A methionine sits on one helix of our target, a fungal N-terminal domain-containing protein from Aspergillus. Its flexible, oily side chain forms a nonpolar patch with nearby leucines and an isoleucine, and charged residues lie around the edges. Here we follow a 71-residue minibinder against that site, making each variant from the best design so far. None of these binders has been made or tested, so structures and binding effects alike are predictions.

The target: MSDSTGNMPNYNEILSQISVNLNNALNTFGASSRQYQTVLEILKDCLRRIDRDQDHKPQALDADTLSLAMGFLEIGNTASA

The starting binder: PSEIIKKLKEKAPETAEIIIAFIAKFVDKGELEPAAKIAKKFANRFERRGRYENAEIMRLVLEEILEMMKQ

Predicted starting complex, target first:
């Protein structure tokens, strides 16, 4: 499939791609950067959308993929210990 | 689905709320092992980072899941 329009979203692959983007932004710009925080907001929006969609059309979520993605939520919120 | 977990989700700050929402999805599907794994992971991470309110909420979620697994 060369286009993904019209297919059910594969949330495991979407979360995996967002995790790659977050890791790249972290390594390039740092956790406090605007670039990292922008992708982090994308992650939050995606997670909230998945949460709502699961009420009507549940998909299998991979726990490892989900856990990795959610781990980035903590990195961006720490200024000092 | 556990009402205790839903109530803990509503108490939680934004970061923990999101995590608990997905833990609840695994619990609702009967996949208690993945739910417990995630809850334990984030309880430990919150504690190590000094986020003690989040850690306590996540430990309460974990304890509820473990009780469900005993049944």
């Amino acid at each position: 499939m060369s286009d993904s329009t019209g297919n059910m979203p594969n949330y495991n692959e979407i979360l995996s791609q967002i995790s790659v983007n977050l890791n790249n932004a972290l390594n390039t710009f740092g956790a406090s950067s605007r670039q990292y925080q922008t992708v982090l907001e994308i992650l939050k929006d995606c997670l909230r959308r998945i949460d709502r969609d699961q009420d009507h059309k549940p998909q299998a979520l991979d726990a490892d993929t989900l856990s990795l993605a959610m781990g980035f939520l903590e990195i961006g919120n720490t200024a000092s210990a | 689905p556990s009402e205790i977990i839903k109530k803990l989700k509503e108490k939680a700050p934004e970061t923990a709320e999101i995590i608990i929402a997905f833990i609840a999805k695994f619990v609702d599907k009967g996949e208690l092992e993945p739910a417990a794994k995630i809850a334990k992971k984030f309880a430990n991470r919150f504690e190590r980072r000094g986020r003690y309110e989040n850690a306590e909420i996540m430990r309460l979620v974990l304890e509820e899941i473990l009780e469900m697994m005993k049944q």

The binder meets the target with its second and third helices. From helix 2, I18, I19, F22 and F26 cover the patch around the target's L47, L66 and M70, while K25 pairs with the target's D51 and D55. From helix 3, F42 also rests on M70, and K37 and R45 form salt bridges with the target's D64 and E74, respectively.

We begin with F22L and M68L. Versus the starting design, this variant is predicted to bind better. The smaller leucine at position 22 gives up the target's L61 but keeps L47, I50, D51, L66 and M70, and the binder's I19 now reaches the target's L73. Binder position 68, on helix 4, has no lasting contact either way. A better fit at 22 is the likelier explanation, though the mutations are not separated. Both carry forward.

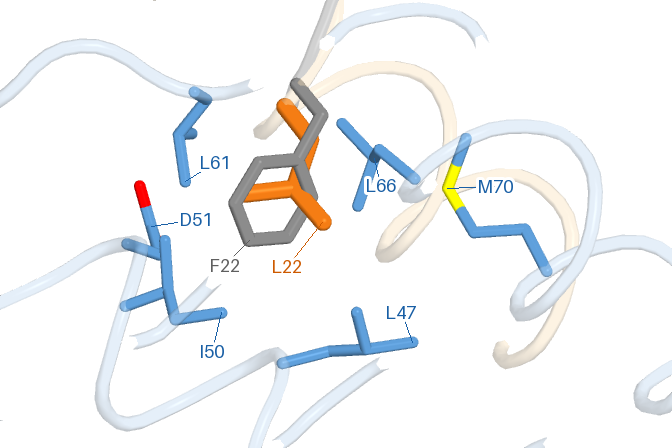
F22L, with the old side chain in gray, the new one in orange, and target residues L47, I50, D51, L61, L66 and M70 in blue. These views use one predicted model apiece and draw its polar contacts as dashes; the text counts only contacts that most of the models share.

After P1S, P34D and K37R, the binder is expected to hold the target more tightly than the best design so far does. On helix 3, D34 settles against the target's A63, which proline only grazed, and R37 keeps the salt bridge to the target's D64. Position 1 stays out of the interface. Arginine's broad charged group may suit the aspartate better, or losing proline may help the helix sit closer. All three mutations are kept.

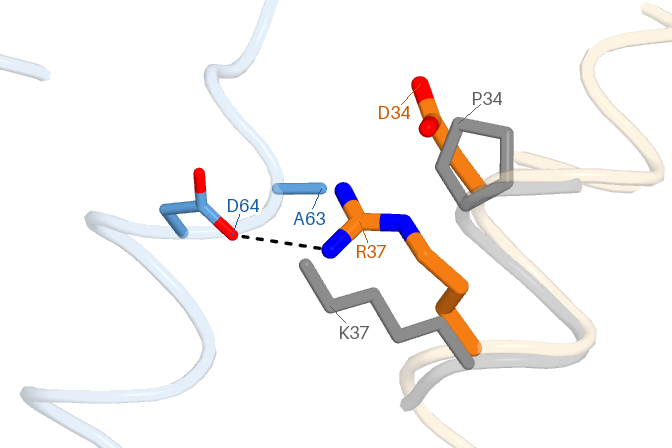
K37R and P34D beside the target's A63 and D64.

The T15L and R45K variant is modelled as a worse binder than the best design so far. On helix 2, leucine still touches the target's L73 but cannot make threonine's hydrogen bond to N77. On helix 3, K45 lies against the target's G71 without arginine's hydrogen bond to its backbone. Either lost bond could be responsible.

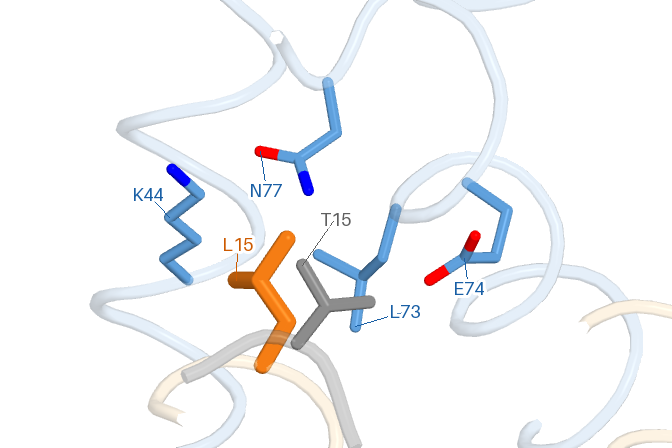
T15L with the target's K44, L73, E74 and N77.

For K41H, R49F and R51E, the direction of predicted binding is downward. F49, on helix 3, touches the target's E74 and I75, but its ring cannot replace arginine's hydrogen bond to the E74 backbone. The binder's loop residue 51 lets go of the target's T78, while position 41 remains marginal. Shedding positive charge near an acidic surface may add to the cost.

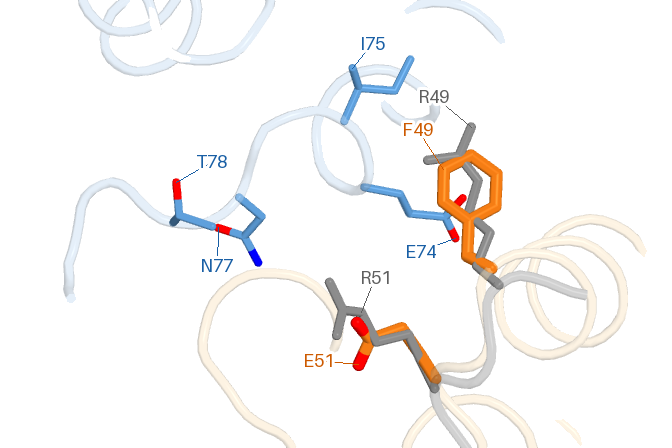
R49F and R51E near the target's E74, I75, N77 and T78.

Versus the best design so far, E17R with I19L is predicted to bind far worse. Beforehand, these helix 2 residues supply a salt bridge to the target's R48 and a contact with M70, respectively. The variant cannot be placed reliably, so its contacts are unknown. An arginine facing R48 could be repelled, and leucine's different branching might fit M70 poorly.

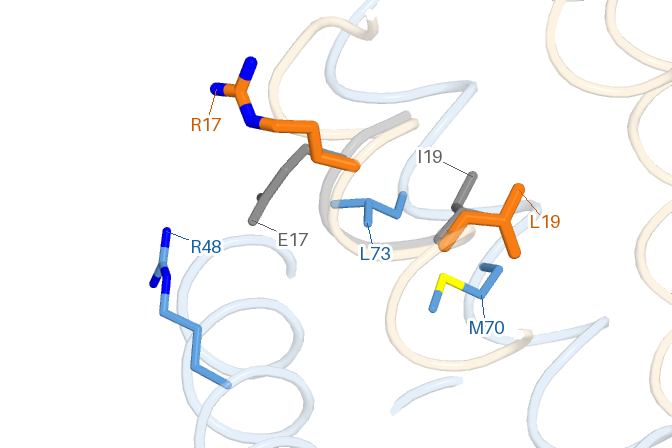
I19L and E17R with the target's R48, M70 and L73.

After L22M, I38F and F42Y, the binder's computed grip is much looser than that of the best design so far. M22 keeps leucine's partners and adds the target's D51. On helix 3, F38 moves from the target's A63 to S67 and M70, and Y42 keeps M70 but loses G71. The binder's D34 and R37 also part from A63 and D64, suggesting that the added bulk displaces this helix.

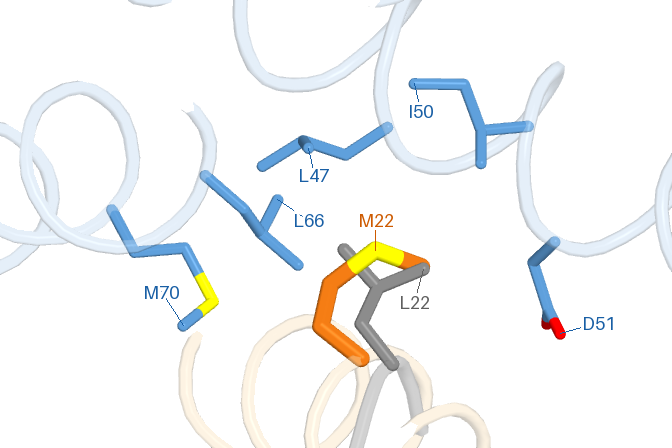
L22M among the target's L47, I50, D51, L66 and M70.

The L22K and F26L variant is predicted to be a far worse binder than the best design so far. K22 gains a salt bridge to the target's D51 and a hydrogen bond to the L47 backbone, but brings a charge into the oily patch, which is probably costly. One turn along, L26 loses the ring's hold on the target's L61, A63 and L66.

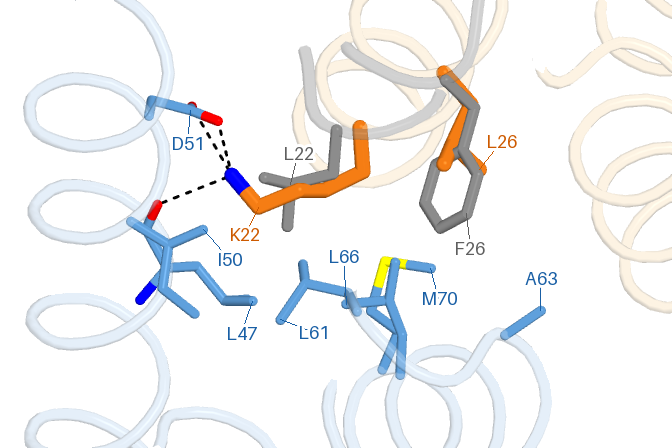
L22K and F26L with the target's L47, I50, D51, L61, A63, L66 and M70.

With F26Y and I38V, predicted binding heads sharply downward. In the best design so far, both positions touch the target's A63, and F26 also covers L61 and L66. No dependable bound structure emerges for the variant. Plausibly, tyrosine's hydroxyl is unwelcome in this nonpolar spot, or the shorter valine leaves a gap.

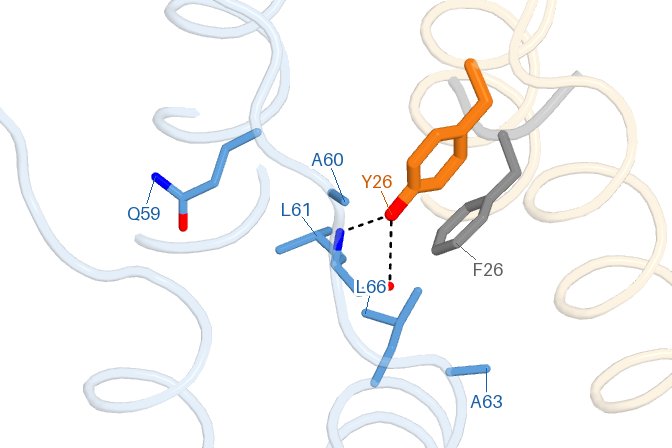
F26Y beside the target's Q59, A60, L61, A63 and L66.

Compared with the best design so far, R37K with R49K is expected to bind worse. K37 still pairs with the target's D64, and K49 still bonds to the backbone of E74, though it no longer nestles against that residue. Elsewhere, the binder's E17 loses its bridge to the target's R48, and K25 its hydrogen bond to the D51 backbone. Charge is unchanged, so arginine's shape or reach may matter.

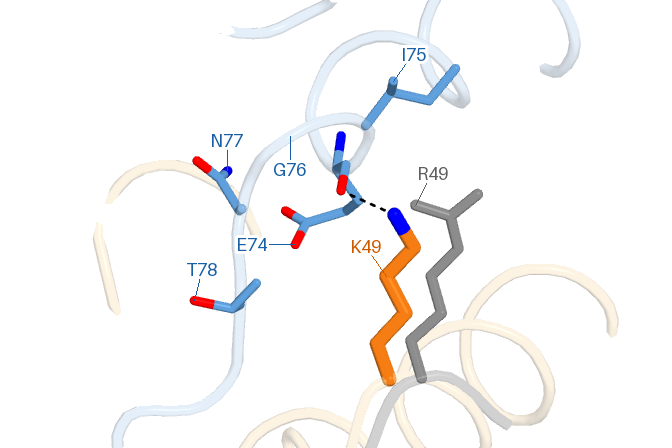
R49K with the target's E74, I75, G76, N77 and T78.

After L22Y, K25T and F46R, the binder is predicted to hold on far more loosely than the best design so far. Its placement is too uncertain to read contacts from. Tyrosine may crowd the patch that L22 fills, and threonine cannot reproduce K25's salt bridges to the target's D51 and D55. The ring lying against the target's E74 is gone too, so the blame cannot be assigned.

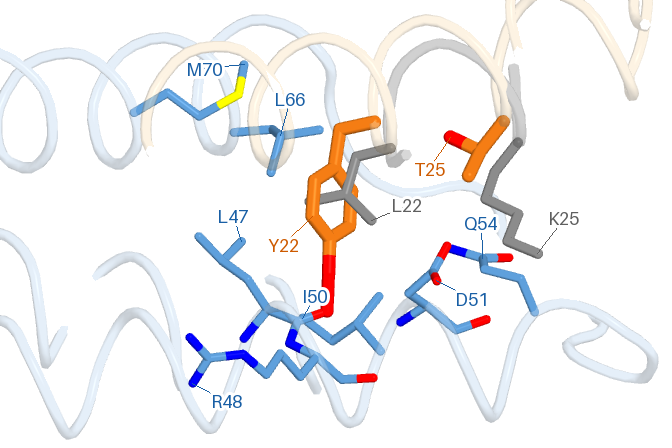
L22Y and K25T near the target's L47, R48, I50, D51, Q54, L66 and M70.

The K29L and R51I variant is modelled as a much poorer binder than the best design so far. On helix 2, L29 loses lysine's hydrogen bond to the backbone of the target's Q59. In the loop, I51 only brushes the target's T78, where arginine sat snugly. These edge positions seem to suit long, positively charged side chains.

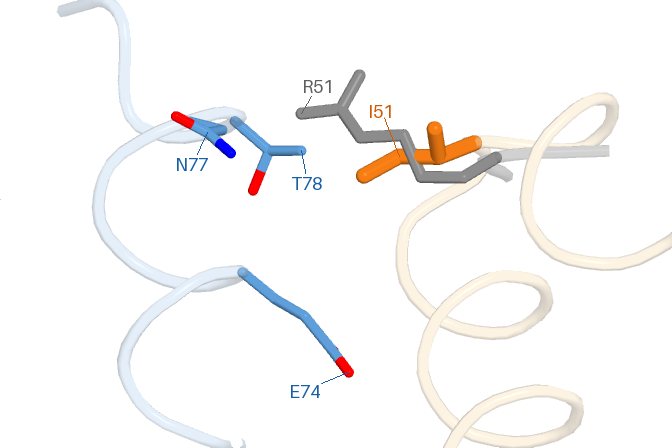
R51I beside the target's E74, N77 and T78.

For I4K with R49K, predicted binding moves downward. Position 4, on helix 1, makes no lasting contact before or after, and this time K49 keeps both the packing and the backbone hydrogen bond with the target's E74. The contacts do not explain the result.

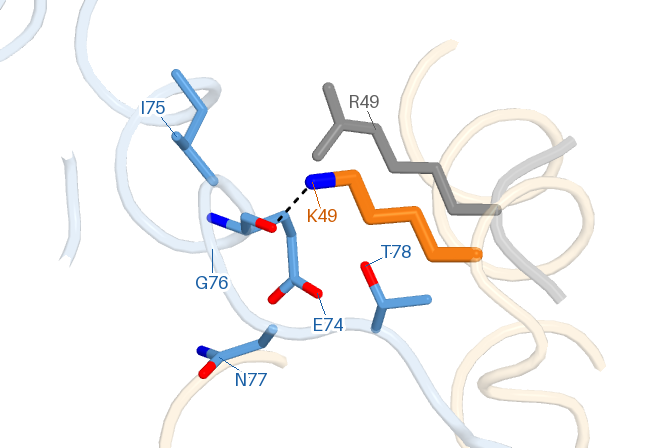
R49K alongside the target's stretch from E74 to T78.

Versus the best design so far, the combination of L22K, D34K and R37K is computed to bind far worse. K34 still touches the target's A63, and K37 still pairs with D64. K22 again bridges to the target's D51 from among L47, L66 and M70, while the binder's E17 and I18 lose the target's R48. Both variants with K22 fare badly, suggesting that the salt bridge does not repay the cost of burying a charge, although neither isolates it.

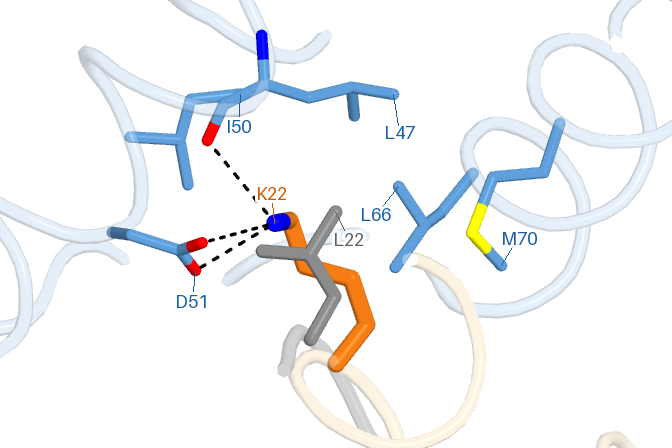
L22K among the target's L47, I50, D51, L66 and M70.

After K7E and K41G, the binder is expected to hold on about as tightly as the best design so far, which stays in place. Position 7, on helix 1, is outside the interface, and glycine at 41 removes only glancing contact with the target's S67 and L68. The binder's K25 loses its hydrogen bond to the D51 backbone here too, so that loss alone probably does not explain earlier setbacks.

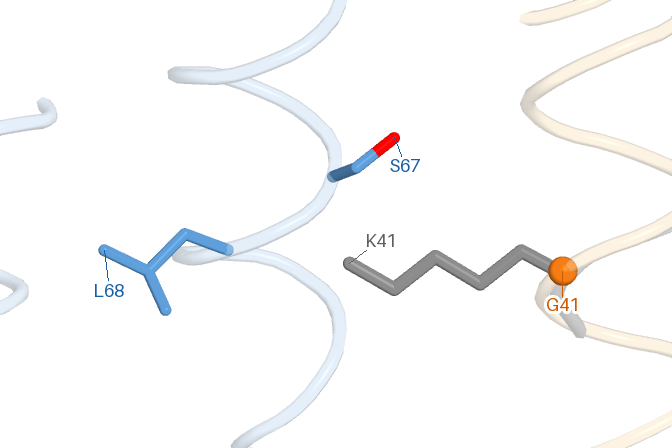
K41G next to the target's S67 and L68.

The A21E, L22F and K29Y variant is predicted to be a worse binder than the best design so far. On helix 2, E21 presses a negative charge against the target's D51, which alanine hardly reached. F22 covers much the same patch as leucine, but the binder's I18 loses the target's L47 and R48. Y29 trades the hydrogen bond to the target's Q59 for contact with H56, K57 and P58. Repulsion and crowding are both plausible causes.

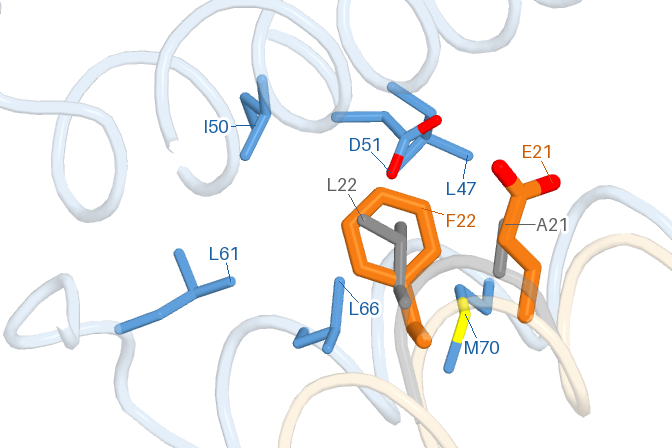
L22F and A21E with the target's L47, I50, D51, L61, L66 and M70.

With P13D and E14Q, the direction of predicted binding is upward. Loop position 13 has no lasting contact in either form. Q14 merely grazes the target's R48, where glutamate formed a salt bridge, and the binder's E17 loses its bridge as well. The contacts do not account for the gain, though aspartate just ahead of a helix often stabilizes its first turn and may do so for helix 2. Both mutations are kept.

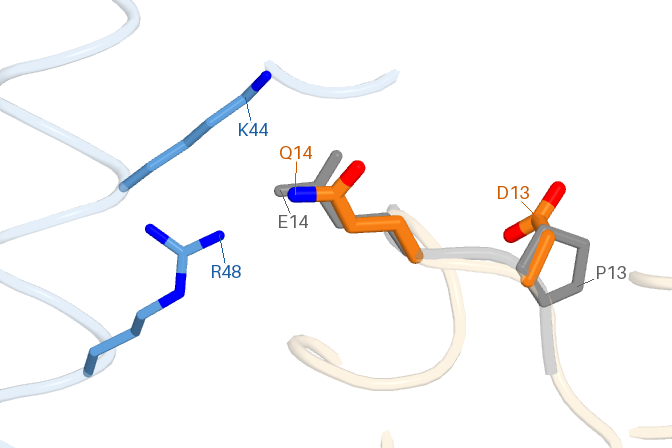
E14Q and P13D near the target's K44 and R48.

That makes the overall best design the one carrying P1S, P13D, E14Q, F22L, P34D, K37R and M68L. It is predicted to bind far better than the start, with a confidently modelled interface.

Its sequence: SSEIIKKLKEKADQTAEIIIALIAKFVDKGELEDAARIAKKFANRFERRGRYENAEIMRLVLEEILELMKQ

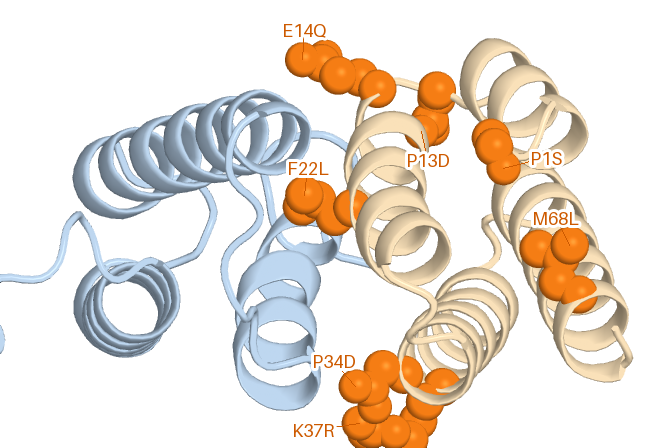
The final complex, with the target in pale blue, the binder in pale orange, and side chains that differ from the start as orange spheres.

So what does this target want? At the center, the predictions favor nonpolar side chains: the binder's I18, I19, L22, F26, I38 and F42, spread over the target's L47, I50, L61, A63, L66 and M70. The best designs have leucine at 22 and phenylalanine at 26. Because mutations always arrive in groups, preferences at single positions remain inferences.

Around that center, the predictions favor long, positive side chains that reach acids and backbone atoms. The binder's K25 meets the target's D51 and D55, K29 meets Q59, R37 meets D64, R45 meets G71, and R49 joins F46 against E74. Binder position 41 looks tolerant, and salt bridges to the target's R48 appear dispensable.

The predictions argue against a charge or a tyrosine in the oily center, extra bulk at binder positions 38 and 42, an acid facing the target's D51, and hydrophobic replacements for the basic residues at the edge. They favor a close, nonpolar fit over the methionine and its neighbors, with positive charge facing the acids around it.